Designing a minibinder against a DUF1508 domain-containing protein from Bacteroidota

Target sequence: MILEFTDDEITPIHTKNMKREPTFEIARSRDKKYYWNLKASFGQVLLTSGIYSSKDNCIEGIVLSKESIKNSNFLPQQTTNGEYYIVQISIDCQFLSRSEFYSTKESMEIGLIAIKKCIPIADIFEIL

Starting binder sequence: SDEELVEAVLVSYLIFILQQIEKRKGNSPEVREQIEQIVREFKEAEDEEAQEEIIERAIDLLEQ

Predicted starting complex, target first:
């Protein structure tokens, strides 16, 4: 009977039994510079940083992101098309990261909850 | 802590399911209303058990 739903191997059902910690992943930009993504447990990109000139600066940006988790550090925004997103600013009011776009205010609010819960527990992971 | 990880996993799982719903079922007013209801209930849930039940309903919607 167990025709597993393996044709849905990327579906939530199969990932339900896997424990994945959220991560700050450092990646390379087109210009061979650095940026980070905060990825949730199932690979969703919650936040994407600006561009850093060095890996050390990128890591410093992650540390600042972990220190910038008060409500005042997150600025809700809306595009001209009515999409919702969040900008994270540092304690010094410098741009740190931008969330993905959400179609509703409610989805953005869940996204903010996820961001605030993932940042404190996410470890740094470098993609070569 | 384990509790913090569970909380992060649950909310991340919900976001993943909602993205799959939009991908498979589109963005009609009916789908958006169902997503909005799920999100509202998740935010109002009193504990993780209630959150899991809401996630199960989101999965059921995805599988319809």
């Amino acid at each position: 009977m167990i025709l597993e739903f393996t044709d849905d191997e990327i579906t939530p059902i199969h990932t339900k039994n896997m424990k994945r910690e959220p991560t700050f992943e450092i990646a390379r930009s087109r210009d061979k510079k650095y940026y980070w993504n905060l990825k949730a447990s199932f690979g969703q990109v919650l936040l994407t940083s600006g561009i850093y000139s060095s890996k050390d600066n990128c890591i410093e940006g992650i540390v600042l992101s972990k220190e910038s988790i008060k409500n005042s550090n997150f600025l809700p925004q809306q595009t001209t098309n009515g999409e919702y997103y969040i900008v994270q600013i540092s304690i010094d009011c410098q741009f740190l990261s931008r969330s993905e776009f959400y179609s509703t205010k409610e989805s953005m609010e869940i996204g903010l909850i996820a961001i605030k819960k993932c940042i404190p527990i996410a470890d740094i992971f470098e993609i070569l | 802590s384990d509790e913090e990880l569970v909380e992060a996993v649950l909310v991340s799982y919900l976001i993943f399911i909602l993205q799959q719903i939009e991908k498979r079922k589109g963005n009609s007013p009916e789908v958006r209303e169902q997503i909005e209801q799920i999100v509202r209930e998740f935010k109002e849930a009193e504990d993780e058990e209630a959150q899991e039940e809401i996630i199960e309903r989101a999965i059921d919607l995805l599988e319809q």

All structures and effects described here are a model's predictions, plausible but never measured.

Round 1. S12→R, in the binder's first helix, gave a large predicted loss. The serine had packed against target F42 and made a backbone hydrogen bond to target Q44, whereas the arginine variant could not be placed with confidence. A long, charged side chain probably found no room where serine fitted. The starting design remained the parent, the design on which each edit was made and against which it was judged.

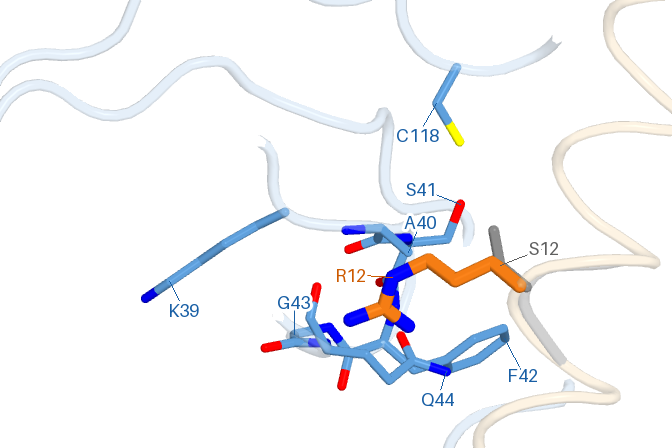
S12→R overlaid on the parent's pose near target S41, F42 and Q44, with the old side chain gray, the new one orange and target residues blue. These views use one predicted model apiece and draw its polar contacts as dashes; the discussion ignores those that don't recur across predictions.

Round 2. With E7→Y, also in helix 1, computed binding went down sharply. The glutamate had packed against target K117 and formed a salt bridge with it. Tyrosine still lay against that lysine and also reached target I113, but it carried no charge. The added packing apparently could not replace the ion pair, and the edit was dropped.

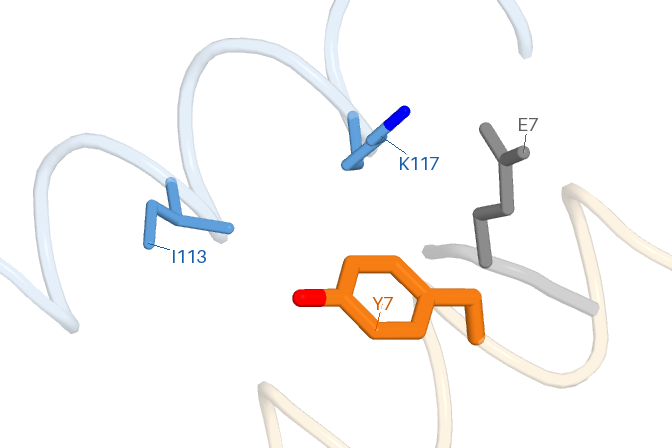
E7→Y beside target I113 and K117.

Round 3. I17→V was predicted to make little difference. Neither side chain at this helix 1 position touched the target consistently, so removing one carbon presumably cost the interface nothing. The parent was kept.

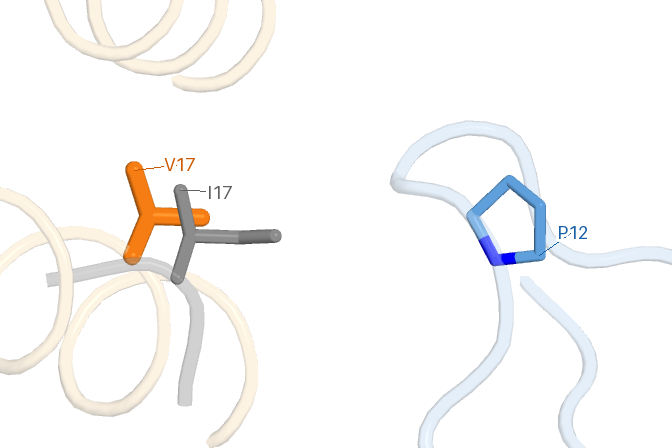
I17→V with target P12.

Round 4. L14→N was predicted to destabilize the complex severely. From the middle of helix 1, the leucine had rested on target I110, and with asparagine the model found no reliable binding arrangement. The likely cause was a polar amide facing a hydrocarbon side chain that offered it no hydrogen bond. Leucine stayed.

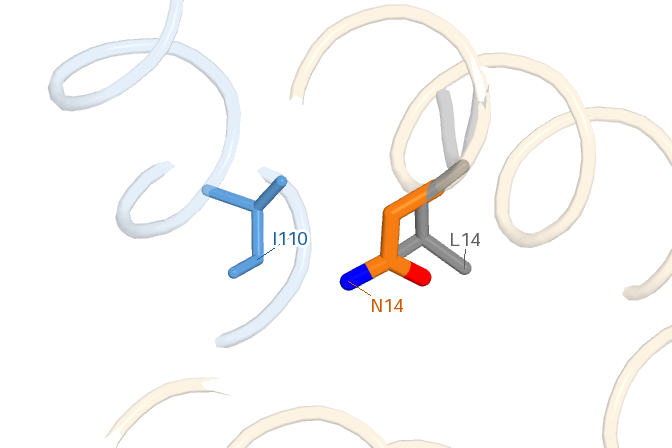
L14→N next to target I110.

Round 5. S12→Y made the modelled interaction far weaker. In place of the serine's contacts with target F42 and Q44, there was again no dependable pose. Since a neutral aromatic ring fared as poorly as arginine, size seemed a better explanation than charge, and serine was retained.

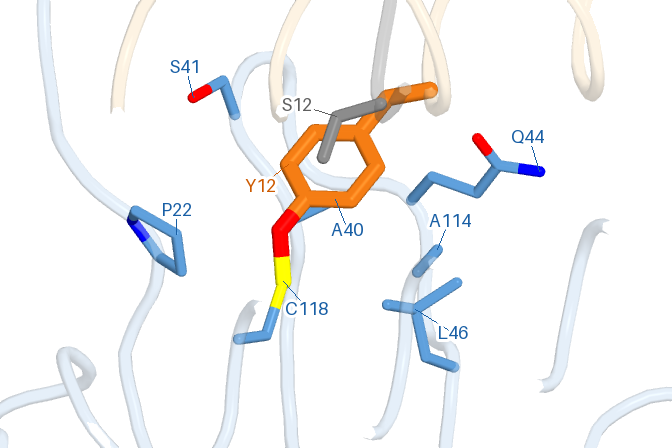
S12→Y among target A40, S41, Q44, L46, A114 and C118.

Round 6. E7→V + E22→Q, toward opposite ends of helix 1, were predicted to be highly damaging. In the parent, binder E7 paired with target K117 and binder E22 hydrogen-bonded to target S103. The variant lacked both negative charges, and its placement was uncertain. Round 2 made position 7 a suspect, but the two effects could not be separated. Neither edit was kept.

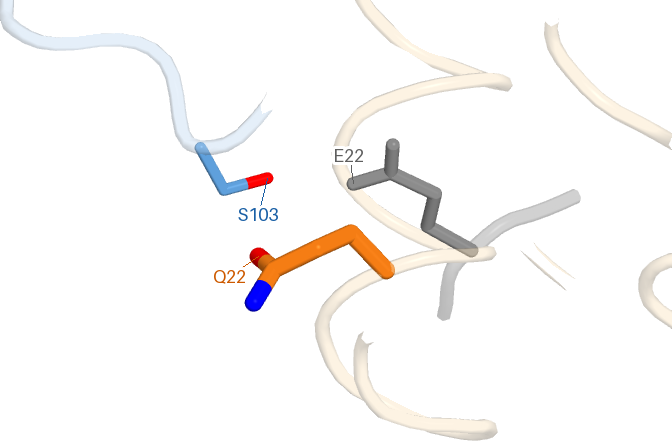
The E22→Q edit near target S103.

Round 7. After R24→K, computed binding stayed about level. Neither residue, late in helix 1, held a lasting contact with the target, and the swap preserved the positive charge. The binder shifted its pose, though nothing in this position's contacts explained why. The parent stood.

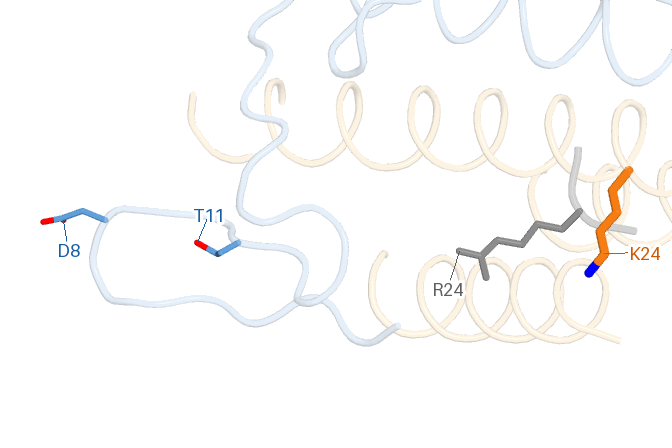
R24→K with target D8 and T11.

Round 8. Y13→S + E56→W were predicted to be tolerated, without benefit. In helix 1, the tyrosine had packed on target P12 and F42, and serine kept only the F42 contact. Position 56, in helix 3, made no stable contact before or after. Binder I15 picked up target G111, while binder V9 lost target F42. The tyrosine ring looked dispensable, although the tryptophan might have masked an effect. The pair was not carried forward.

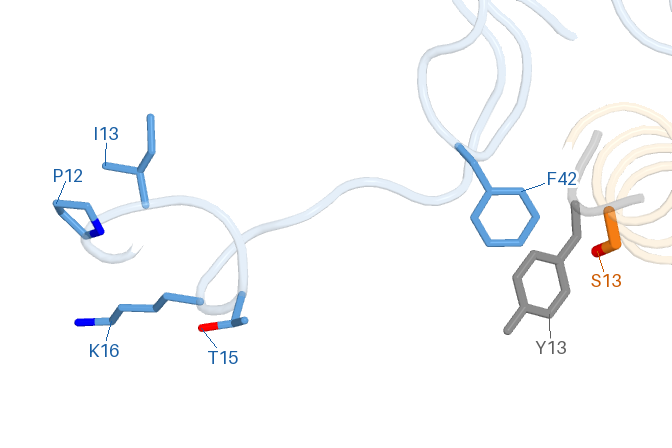
The Y13→S edit near target P12 and F42.

Round 9. E22→N produced a large predicted loss. The helix 1 glutamate had hydrogen-bonded to target S103, and the asparagine variant had no trustworthy pose. Asparagine can form hydrogen bonds too, but it is shorter and uncharged. With the glutamine variant of round 6 also faring badly, the carboxylate may have been what suited this polar target loop. Glutamate remained.

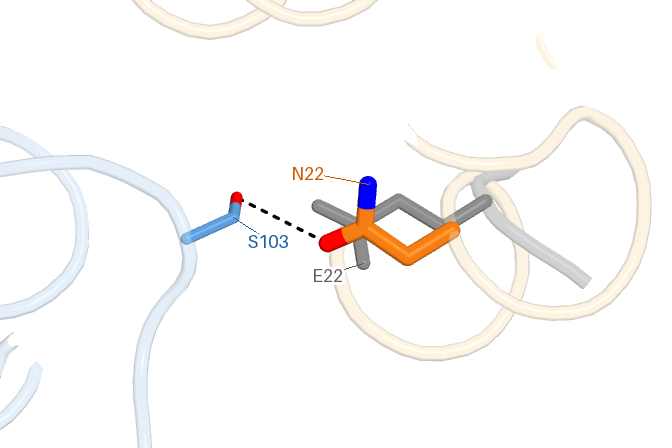
E22→N near target S103.

Round 10. Y13→A was predicted to stabilize the complex. Alanine gave up the tyrosine's contact with target P12, kept F42 and added F5. Nearby, binder V11 reached target K117, and binder S12 packed on target S41 and hydrogen-bonded to its backbone. Removing the ring may have let helix 1 settle closer. Serine, tried alongside another edit, had brought no such gain, perhaps because it is more polar and less suited to a helix. This variant became the parent.

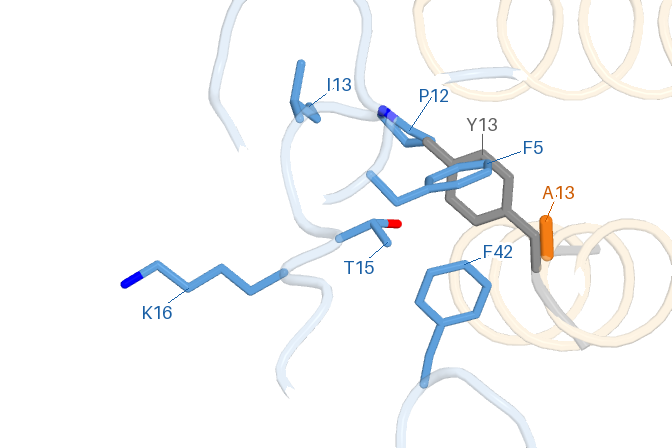
Y13→A with target F5, P12 and F42.

Round 11. The modelled interaction got stronger with V11→A. This helix 1 valine had touched target I113, A114 and K117, and alanine retained I113 and A114. Binder A8 now packed on target K117 and C118, and binder I15 on target Y102, while binder S12 lost target S41 and binder K43 lost target I113. A small, helix-favoring residue plausibly fitted against the target's helix better than branched valine. The edit was carried forward.

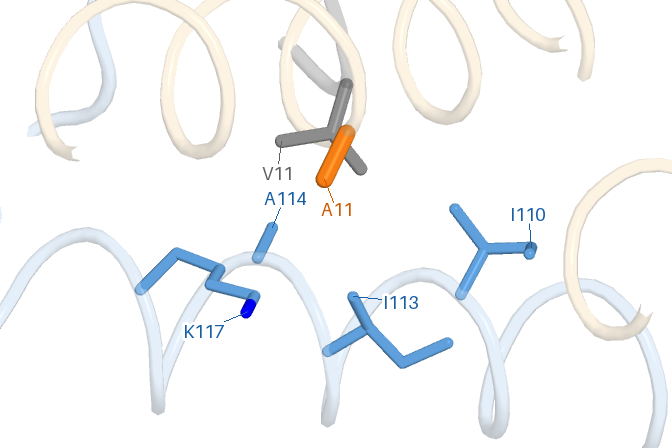
V11→A facing target I110, I113, A114 and K117.

Round 12. L10→N was predicted to be damaging. The leucine, in helix 1, had packed on target M1, whereas asparagine made no persistent contact. Binder I55 took up M1, but binder I15 lost target Y102 and S107. Replacing a hydrophobic, helix-friendly residue may therefore have loosened the fit farther along the helix as well. The parent was unchanged.

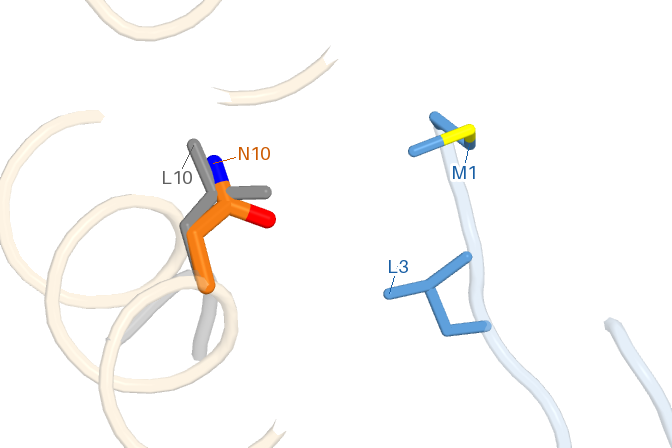
L10→N near target M1 and L3.

Round 13. Computed binding fell steeply with V39→F, in helix 2. Valine had sat against target E106 and I110. Phenylalanine lay against E109 and I110 instead, and the salt bridge from binder K43 to target E109 disappeared. The ring was probably too bulky for the space and disturbed the neighboring contacts. Valine was kept.

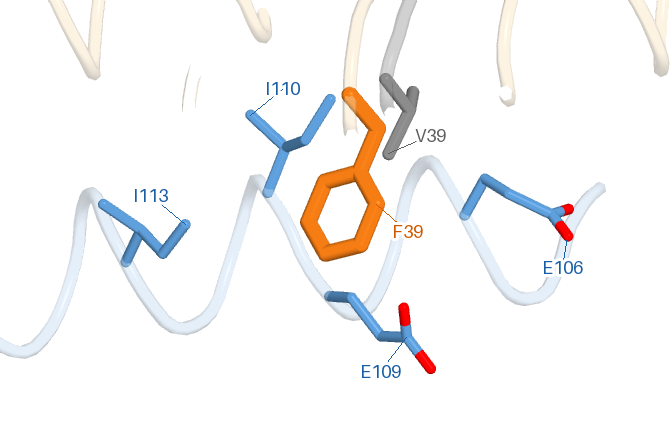
V39→F beside target E106, E109, I110 and I113.

Round 14. I15→L + F42→W brought a predicted gain. In helix 1, leucine kept the isoleucine's contacts with target Y102 and S107 and traded I110 for G111. In helix 2, the binder's new W42 packed on target I110, as its phenylalanine had. Binder E22 also gained packing on target T104, binder I35 touched target E106, and binder R24 hydrogen-bonded to the backbone of target D8. Leucine's different branching or tryptophan's broader ring could have improved the fit, but neither was tested alone. Both entered the parent.

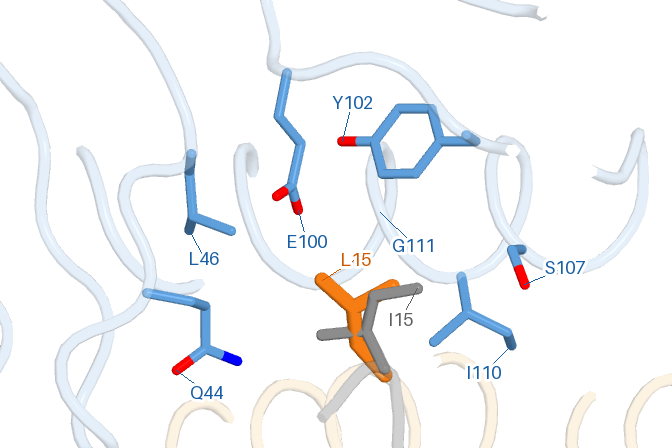
The I15→L edit among target Y102, S107, I110 and G111.

Round 15. E52→Q, in helix 3, left the modelled interaction essentially unchanged. Glutamate had no regular partner on the target, and glutamine only grazed M1. Binder Q19 gained a hydrogen bond to target Q44, while binder S12 lost its bond to that residue and binder I59 lost target I10. Charge seemed unimportant at this peripheral position, and the edit was not adopted.

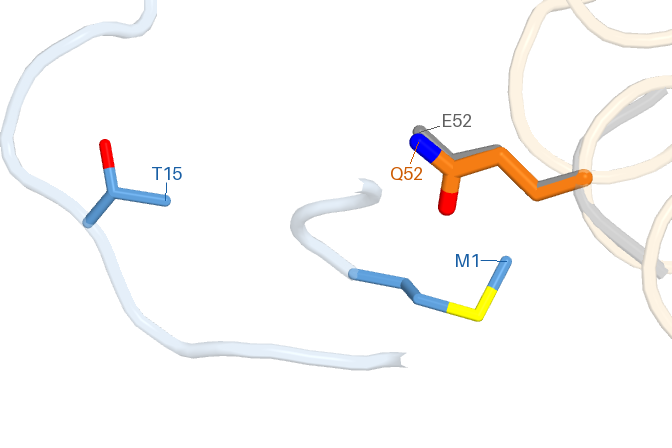
E52→Q with target M1 and T15.

Round 16. V9→I was predicted to be neutral. The helix 1 valine had packed on target M18 and F42. Isoleucine touched only F42, and binder A13 picked up target F5. Either branched hydrophobic residue appeared adequate against the F42 ring, so the parent kept valine.

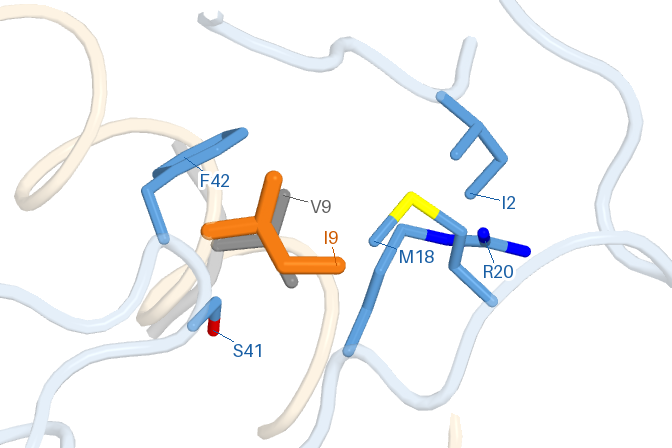
V9→I near target M18, S41 and F42.

Round 17. N27→Y + K43→E gave neither a predicted gain nor a loss. In the loop after helix 1, asparagine had only brushed target T104, whereas tyrosine packed against it. In helix 2, the lysine's salt bridge with target E109 gave way to neighboring like charges. Binder A13 gained target F5, and binder E22 lost its hydrogen bond to target S103. Better loop packing may have offset the repulsion, or both effects may have been small. Neither edit was retained.

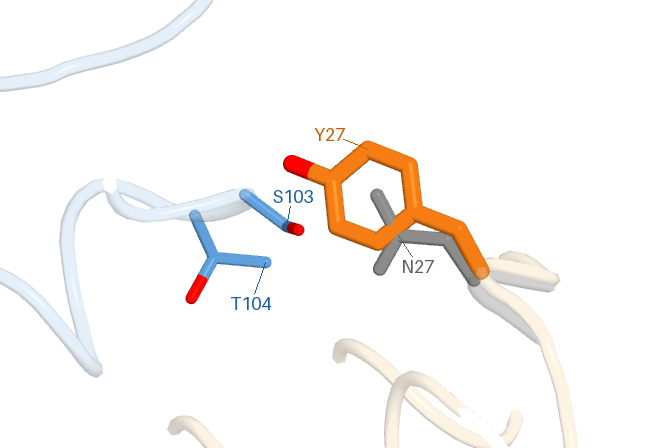
The N27→Y edit near target S103 and T104.

Round 18. N27→T + I35→L were predicted to be advantageous. Threonine turned the loop's glancing touch on target T104 into packing, and leucine in helix 2 kept the isoleucine's contact with target E106. Binder L18 gained target S107 and binder V39 gained target E109, while a hydrogen bond to target Q44 formed from binder Q19 and was lost from binder S12. A snugger loop or leucine's greater helix preference might have helped, but the credit could not be divided. Both edits were kept.

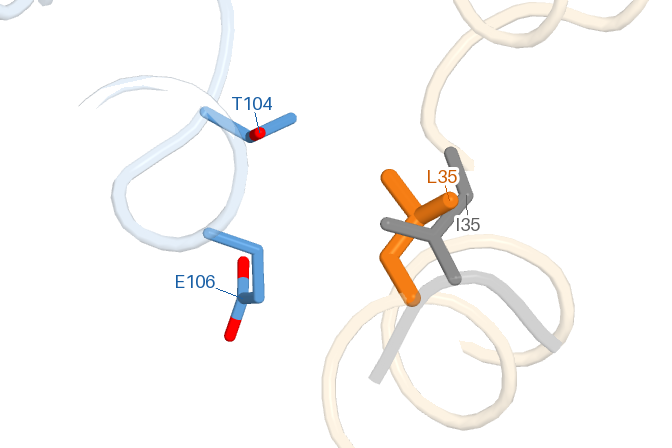
The I35→L edit with target T104 and E106.

The best design overall came from round 18. It carried V11→A + Y13→A + I15→L + N27→T + I35→L + F42→W, had a confidently modelled interface and showed a large predicted gain over the start.

Final binder sequence: SDEELVEAVLASALLFILQQIEKRKGTSPEVREQLEQIVREWKEAEDEEAQEEIIERAIDLLEQ

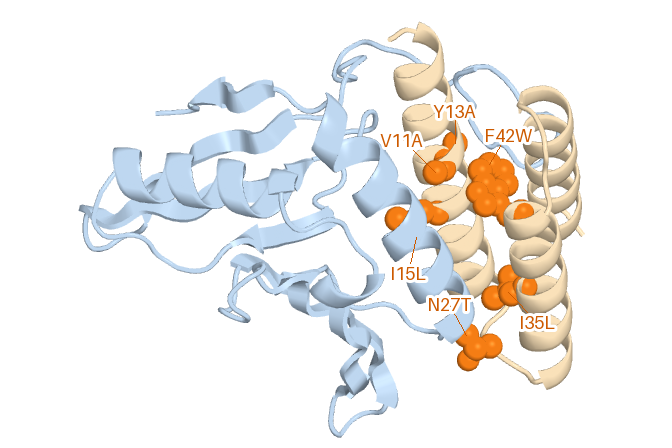
The whole final complex, with the target pale blue, the binder pale orange and the side chains that differ from the start as orange spheres.

For this target, the predictions favored a close fit of binder helix 1 against the target's helical stretch from S107 to I121 and its loop around F42. That fit called for small side chains at binder positions 11 to 13: alanine against target A114, then serine and alanine against target F42. Arginine and tyrosine at 12 were among the edits to avoid.

The predictions also favored hydrophobic cover for target I110, supplied by binder L14, L18, V39 and W42, with L15 alongside on target Y102, S107 and G111. Asparagine in place of leucine at binder position 10 or 14 was disfavored, as was an aromatic ring at 39. Binder L15, W42, T27 and L35 were supported only as members of pairs.

Around this core, the model preferred glutamate at binder position 7, paired with target K117, and at 22, which ended up hydrogen-bonded to target T104 and S107. Every variant that replaced either glutamate suffered a large predicted loss. Salt bridges from binder R32 to target E106 and from binder K43 to target E109 completed the edge, though the latter was not shown to be essential. Conservative edits at binder positions 9, 17, 24 and 52 made little predicted difference.